This site on aspartate 1-decarboxylase from Planctomycetota poses a problem of mixed chemistry. Proline, valine and leucine side chains lie among charged groups on helix, strand and loop, so a binder has to cover nonpolar surface without burying charges that lack a partner. The binder here is a nanobody (VHH). All structures and effects on binding come from computational prediction, and none is measured.

Target sequence: MVDTPYRKMLAAKIHRATVTGADVNYEGSLTVPPELLVAAKIHPYESLHVWNVTRGTRLETYAIEGLPNSNDVCANGAAAHLIRPGDHVILAAYAMVPEADAATHKPRLIFVDDNNQLSHVGPEIAGPNLRSDSDDTHLVRSTEMTPDGQPLAEGC

Starting nanobody: EVQLLESGGGEVQPGGSLRLSCAASGFTDDIIMWSWYRQAPGKQREWVSTIMRDGRTYYAESVKGRFTISRDNAKNTLYLQMSSLRAEDTAVYYCAANVIDEAGGRYTTYWGQGTLVTVKP

Predicted complex (target, then binder):
Amino acid sequence: MVDTPYRKMLAAKIHRATVTGADVNYEGSLTVPPELLVAAKIHPYESLHVWNVTRGTRLETYAIEGLPNSNDVCANGAAAHLIRPGDHVILAAYAMVPEADAATHKPRLIFVDDNNQLSHVGPEIAGPNLRSDSDDTHLVRSTEMTPDGQPLAEGC
Amino acid sequence: EVQLLESGGGEVQPGGSLRLSCAASGFTDDIIMWSWYRQAPGKQREWVSTIMRDGRTYYAESVKGRFTISRDNAKNTLYLQMSSLRAEDTAVYYCAANVIDEAGGRYTTYWGQGTLVTVKP
């Protein structure tokens, strides 16, 4: 039997959670309400990538469960230097997917409200070219943003 | 039709035990999080315990070591075994189930009507 090649693929994404706490003095991790992790099929201690929409930073850490029905998404340890309360983040998990399954692989996409409560699970919306009919002026390229996530200039 | 029906409430002496049940019916999607809440007279509803679909359990600090949550998937029933009951445990106990509708992607919380637990002085 020939070994099947594997592809590292997005398995799940929690879209645009709001960071509620950061503490450099605790051990490194990202604390996440367990209902979000279950909905995303992310296990405790699983590797978790944090994409900070507000600051444009990225880091890899691991998931720790908070309490059910809390709104707390908390960065601990070294992660707290890159993430502050009020930041919006995307939490992403990856899996090694056999090549034979790659073409049919579907990531789980989890959406939350401003209080980190799960609102729905849905498909990925395509990038700006499919949104151009909405005239969405808040779409800014990463090279046009300040460190706190504000646009550098209003341009067309 | 989706229903959650609590039972097993009643009066008990301090230090006593009760077992609450919550029978689920009409669910077409898996319950990903199944919880007990309680509301004492004049107080806000508070979280008591949760069991996740994968079997992990969580408890409020006030009940750790005294209450045990479990589920029976064959009977589609949630349980709360309460022991070492105290006067402050007197409340209406509510069952809540969180479900993701896989087809539509909606996250919905269903509630039961409650069962009264009274711990006599």

Residues are numbered sequentially along each chain, without an antibody numbering scheme. Each mutant is made from and compared with the parent sequence, meaning the best design up to that point.

## Y58T

In CDR2, Y58 rests against target P34, E65 and P68 and hydrogen bonds to E65. With threonine in its place, the nanobody is predicted to bind much more weakly. No reliable bound structure emerges. Threonine keeps a hydroxyl, but is probably too short to reach the glutamate or cover the prolines as the ring does.

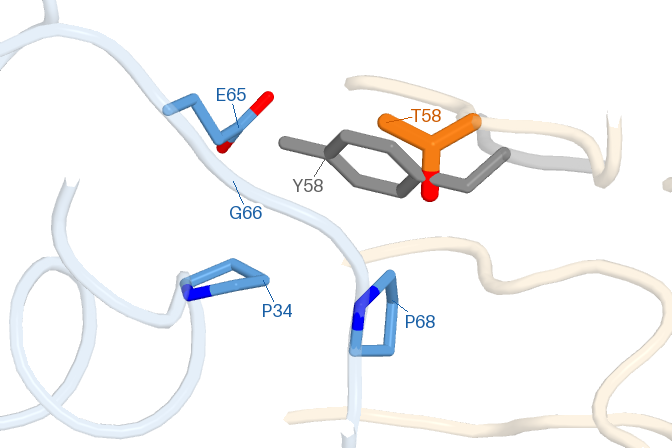
Y58T near target P34, E65, G66 and P68, with the old side chain in gray, the new one in orange and target residues in blue. Dashes in these pictures mark polar contacts in a single prediction; some don't hold up in repeat predictions, and the text doesn't count them.

## M33H+R56V

M33 in CDR1 contacts target E35, while R56 in CDR2 touches target P44 and forms a salt bridge with E65. The modelled interaction gets far weaker when both are swapped, and the nanobody's placement becomes uncertain. Losing the charge pair is a plausible cause, though the histidine could also contribute.

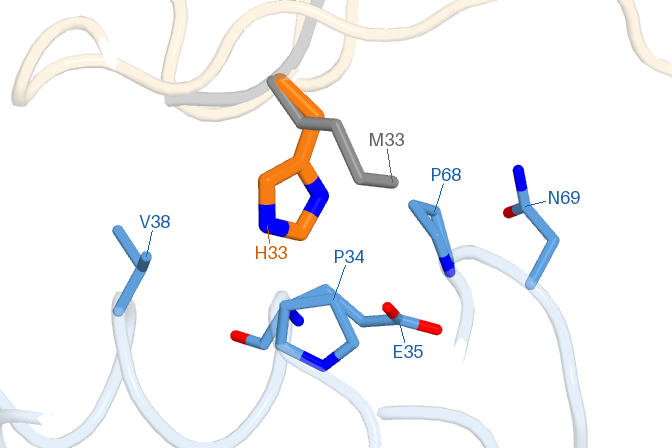
M33H, with the mutant overlaid on the parent's pose, near target P34, E35, V38, P68 and N69.

## R106E

This swap reverses the charge of a CDR3 residue that only grazes target S119. It is predicted to be tolerated, with no real gain, and is not kept. E106 brushes target H120, while packing is lost between nanobody W47 and target L67 and between nanobody Y58 and target E65. Position 106 seems too peripheral for its charge to matter much.

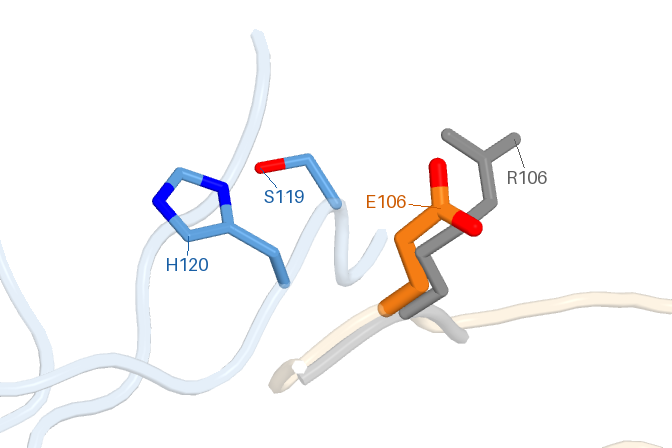
R106E beside target S119 and H120.

## T50V

T50 in CDR2 lies against P68 in a target loop. The valine mutant is predicted to bind more weakly, and its bound arrangement is too uncertain to read contacts from. Valine is nearly the same shape as threonine, with a methyl replacing the hydroxyl. That hydroxyl may therefore support the local structure, although the proline contact does not explain how.

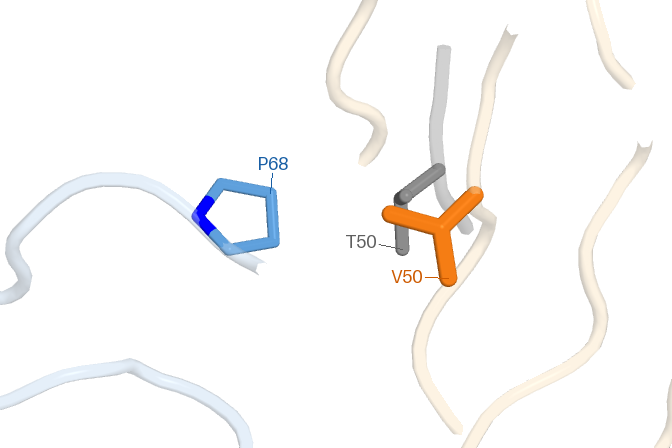
T50V next to target P68.

## I100E

The CDR3 residue I100, swapped here for glutamate, touches target A39 and V121. The change is predicted to be severely damaging. The complex cannot be modelled with confidence, likely because a carboxylate between two nonpolar side chains would give up water and get little in return.

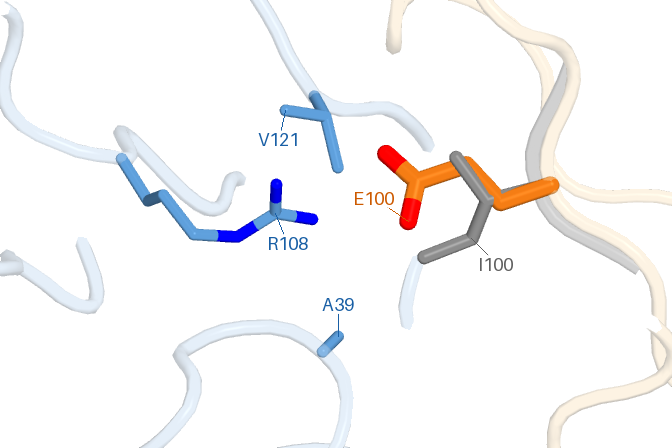
I100E, with the mutant superimposed on the parent's pose, near target A39, R108 and V121.

## T50I+Y107L

Two hydroxyl-bearing residues become aliphatic: T50, which meets target P68, and Y107 in CDR3, which lies on target L118 and S119. Predicted binding is much weaker, with no dependable placement on the target. Isoleucine may share the drawback of valine at 50, and leucine may fit poorly in place of a flat ring, but the two effects cannot be separated.

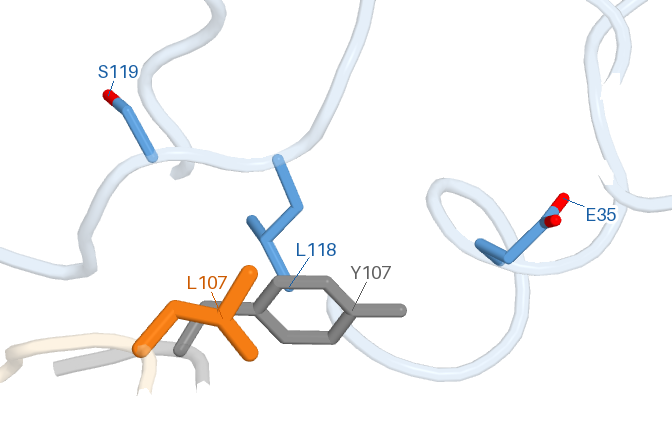
The Y107L swap with target E35, L118 and S119.

## E102D

E102 in CDR3 has no lasting contact with the target in the starting design. Shortening it to aspartate leaves the modelled interaction essentially unchanged, so the parent sequence stays. D102 finds no regular partner either, and a swap that preserves charge presumably disturbs little here.

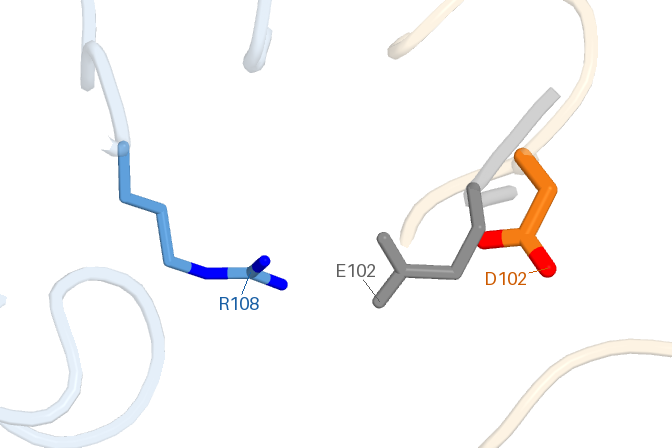
E102D shown with target R108.

## D54T

Threonine replaces a CDR2 aspartate that makes no consistent target contact. This mutant is predicted to bind much more tightly and becomes the parent sequence.

T54 only just reaches target V38, and the packing of nanobody W47 on target L67 and of nanobody Y58 on target E65 drops away. These contacts do not account for so large a gain. Removing a negative charge near a nonpolar patch, on a face that also carries target E35 and E65, may be what helps.

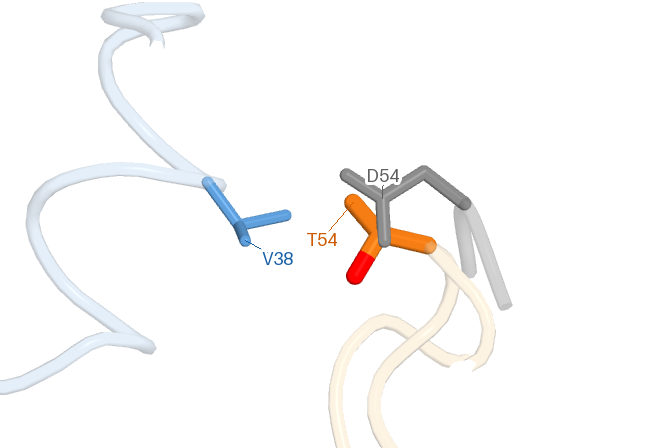
D54T beside target V38.

## G104T

G104 in CDR3, which has no persistent contact with the target, gains a branched side chain. The swap is predicted to be advantageous and is carried forward with D54T. T104 makes only glancing contact with target V121. Since threonine allows fewer backbone conformations than glycine, the benefit may come from a steadier loop.

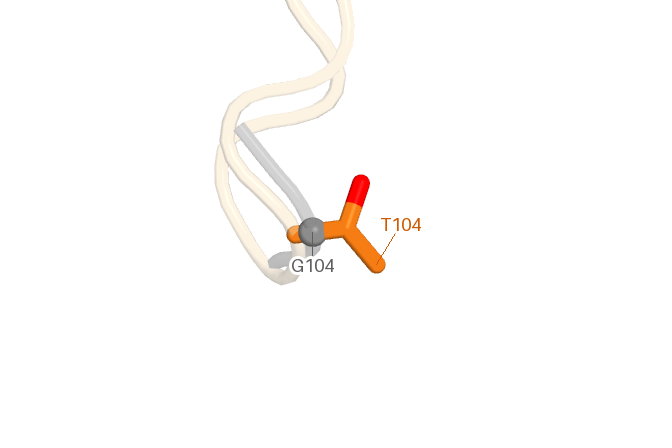
G104T, with no target residue near enough to be drawn.

## Y107Q

In the current parent sequence, the ring of Y107 leans on target L118. Glutamine here makes the modelled interaction far weaker.

Q107 nevertheless touches target L118 and S119 and makes a backbone hydrogen bond with S119, and nanobody I100 gains contact with L118. A salt bridge that the parent sequence now has between nanobody E102 and target R108 is lost. The added contacts apparently cannot make up for exchanging a broad, rigid ring for a flexible polar chain.

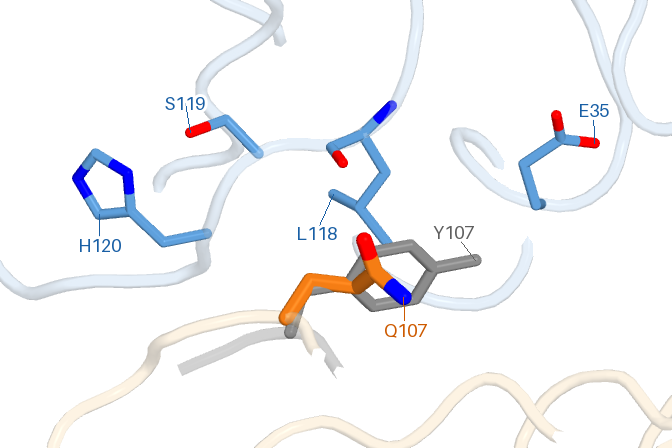
Y107Q among target E35, L118, S119 and H120.

## Y58M

Methionine replaces Y58, which spans target P34 and P68 and hydrogen bonds to E65. The swap is predicted to be highly damaging. M58 retains only the P68 contact, while nanobody T50 parts from target P68 and nanobody M52 from target E35. Taken with Y58T, this suggests that neither a hydroxyl nor a hydrophobic chain is enough: tyrosine offers both a flat face and a hydroxyl at the needed distance.

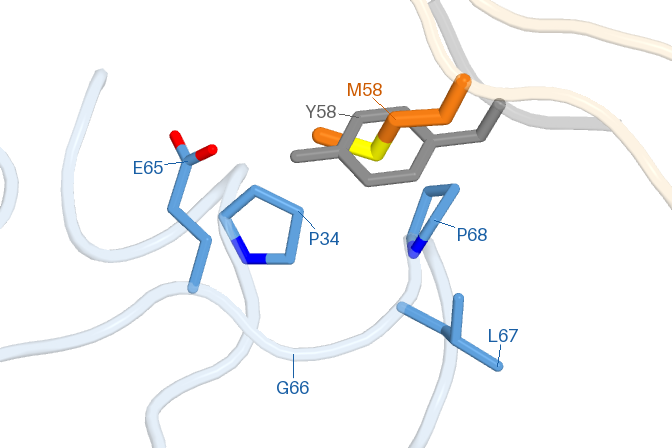
Y58M with target P34, E65, G66, L67 and P68.

## G105W

G105 in CDR3 makes a backbone-to-backbone hydrogen bond with V121 on a target strand. With tryptophan there, the mutant is predicted to bind far more weakly.

The hydrogen bond survives, the indole lies across target V121, G122 and P123, and nanobody R53 gains contact with target V38. The contacts alone thus give no reason for the loss. Glycine may permit a backbone shape or close approach that becomes strained with a bulky side chain.

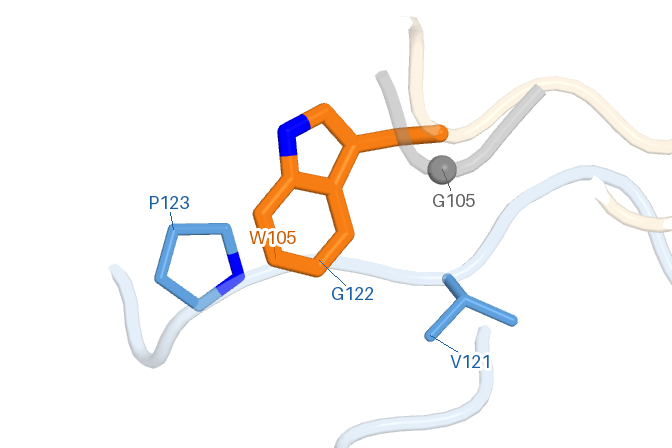
G105W alongside target V121, G122 and P123.

## R56Y+Y107F

This pair removes the charge of R56, salt-bridged to target E65, and the hydroxyl of Y107, which sits on target L118. The modelled interaction weakens sharply.

Y56 lies against target P44 and E65 but cannot form the salt bridge. F107 contacts target L118 and S119, with a backbone hydrogen bond to S119. The lost charge pair looks the likelier cause, although neither swap is tested alone and the hydroxyl may matter too.

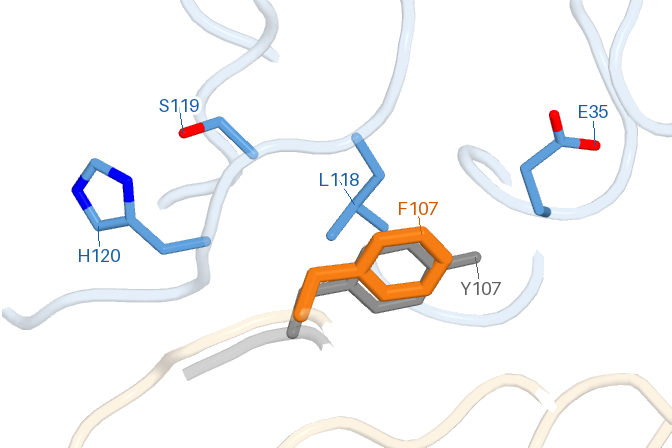
The Y107F swap near target E35, L118, S119 and H120.

## R56H+G105L

Here the R56 that pairs with target E65 becomes histidine, and the G105 that bonds to target V121 becomes leucine. Together they are predicted to be damaging, and the parent sequence stands.

H56 trades the salt bridge for a hydrogen bond, while L105 keeps the backbone bond and nestles against V121. Nanobody I32 and R53 gain contacts with target A39 and V38 respectively, and Y107 gains a backbone bond to target S119. However, I100 leaves target A39 and E102 loses target R108. A weaker link to E65, bulk at 105, or both could be responsible.

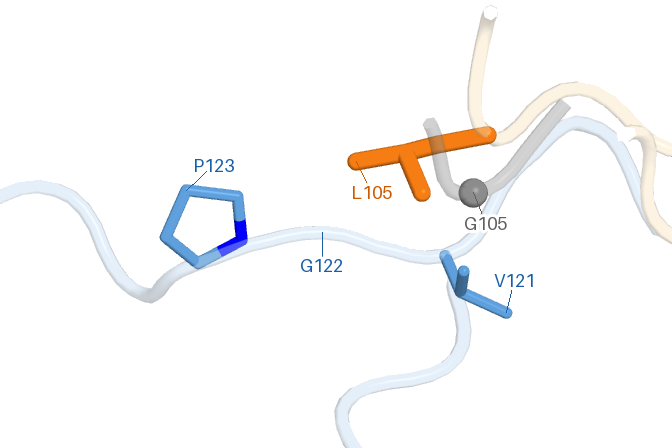
The G105L swap with target V121, G122 and P123.

## D30E+I31L

Both swaps are conservative, at CDR1 positions with no stable target contact. The mutant is predicted to bind more tightly, and it takes over as the parent sequence.

E30 forms a salt bridge with target R108, which no longer pairs with nanobody E102, while L31 still has no regular partner. Nanobody I32 now touches target E35 and A39 as I100 loses A39, and nanobody R53 hydrogen bonds to the backbone of target V38. Glutamate's extra methylene plausibly brings the charge within reach, but L31 could also help by reshaping the loop, so the credit belongs to the pair.

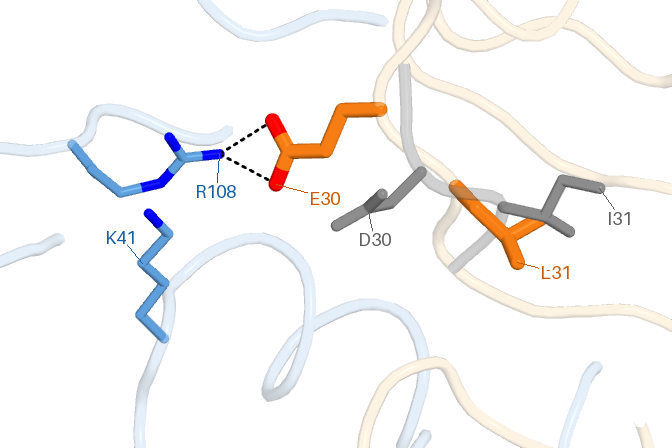
D30E+I31L shown with target K41 and R108.

## E102F

E102, once again without a steady partner on the target, is swapped for a large aromatic residue. Predicted binding stays about the same, and the swap is not adopted. F102 does not engage the target either. As with E102D, the side chain seems to matter little in a parent sequence where it makes no contact.

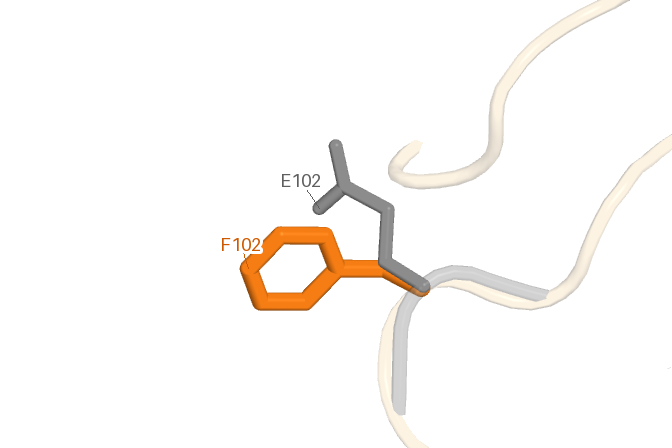
E102F, with no target residue close enough to be shown.

## The best design and what the target wants

The best design is D30E+I31L+D54T+G104T. It is predicted to bind much more tightly than the starting nanobody, and its interface is modelled with confidence.

Final sequence: EVQLLESGGGEVQPGGSLRLSCAASGFTDELIMWSWYRQAPGKQREWVSTIMRTGRTYYAESVKGRFTISRDNAKNTLYLQMSSLRAEDTAVYYCAANVIDEATGRYTTYWGQGTLVTVKP

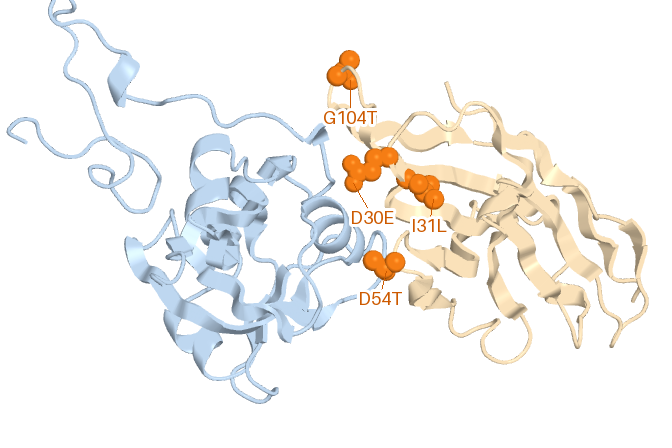
The whole final complex, with the target in pale blue, the nanobody in pale orange and side chains that differ from the start as orange spheres.

Nanobody I32, M33, M52 and R53 cover the target's helical patch of P34, E35, V38 and A39. Framework W47 joins T50 and Y58 around target P68, and framework Y37 hydrogen bonds to target N69. R56 and Y58 hold target E65, while I100, G105 and Y107 follow the target from L118 to V121, with backbone hydrogen bonds to S119 and V121.

At the nanobody's core positions, the predictions favor tyrosine at 58 and 107, a nonpolar side chain at 100, threonine at 50 and glycine at 105. They also point to arginine at 56, though only through double mutants. The gains lie at the rim: threonine at 54 and 104, and glutamate at 30, paired with target R108, together with leucine at 31. Positions 102 and 106 tolerate the swaps tried.

The predictions argue against removing either tyrosine ring, putting an acid against target A39 and V121, leaving target E65 without a positive partner, or adding bulk at nanobody position 105, even when that bulk brings more contacts.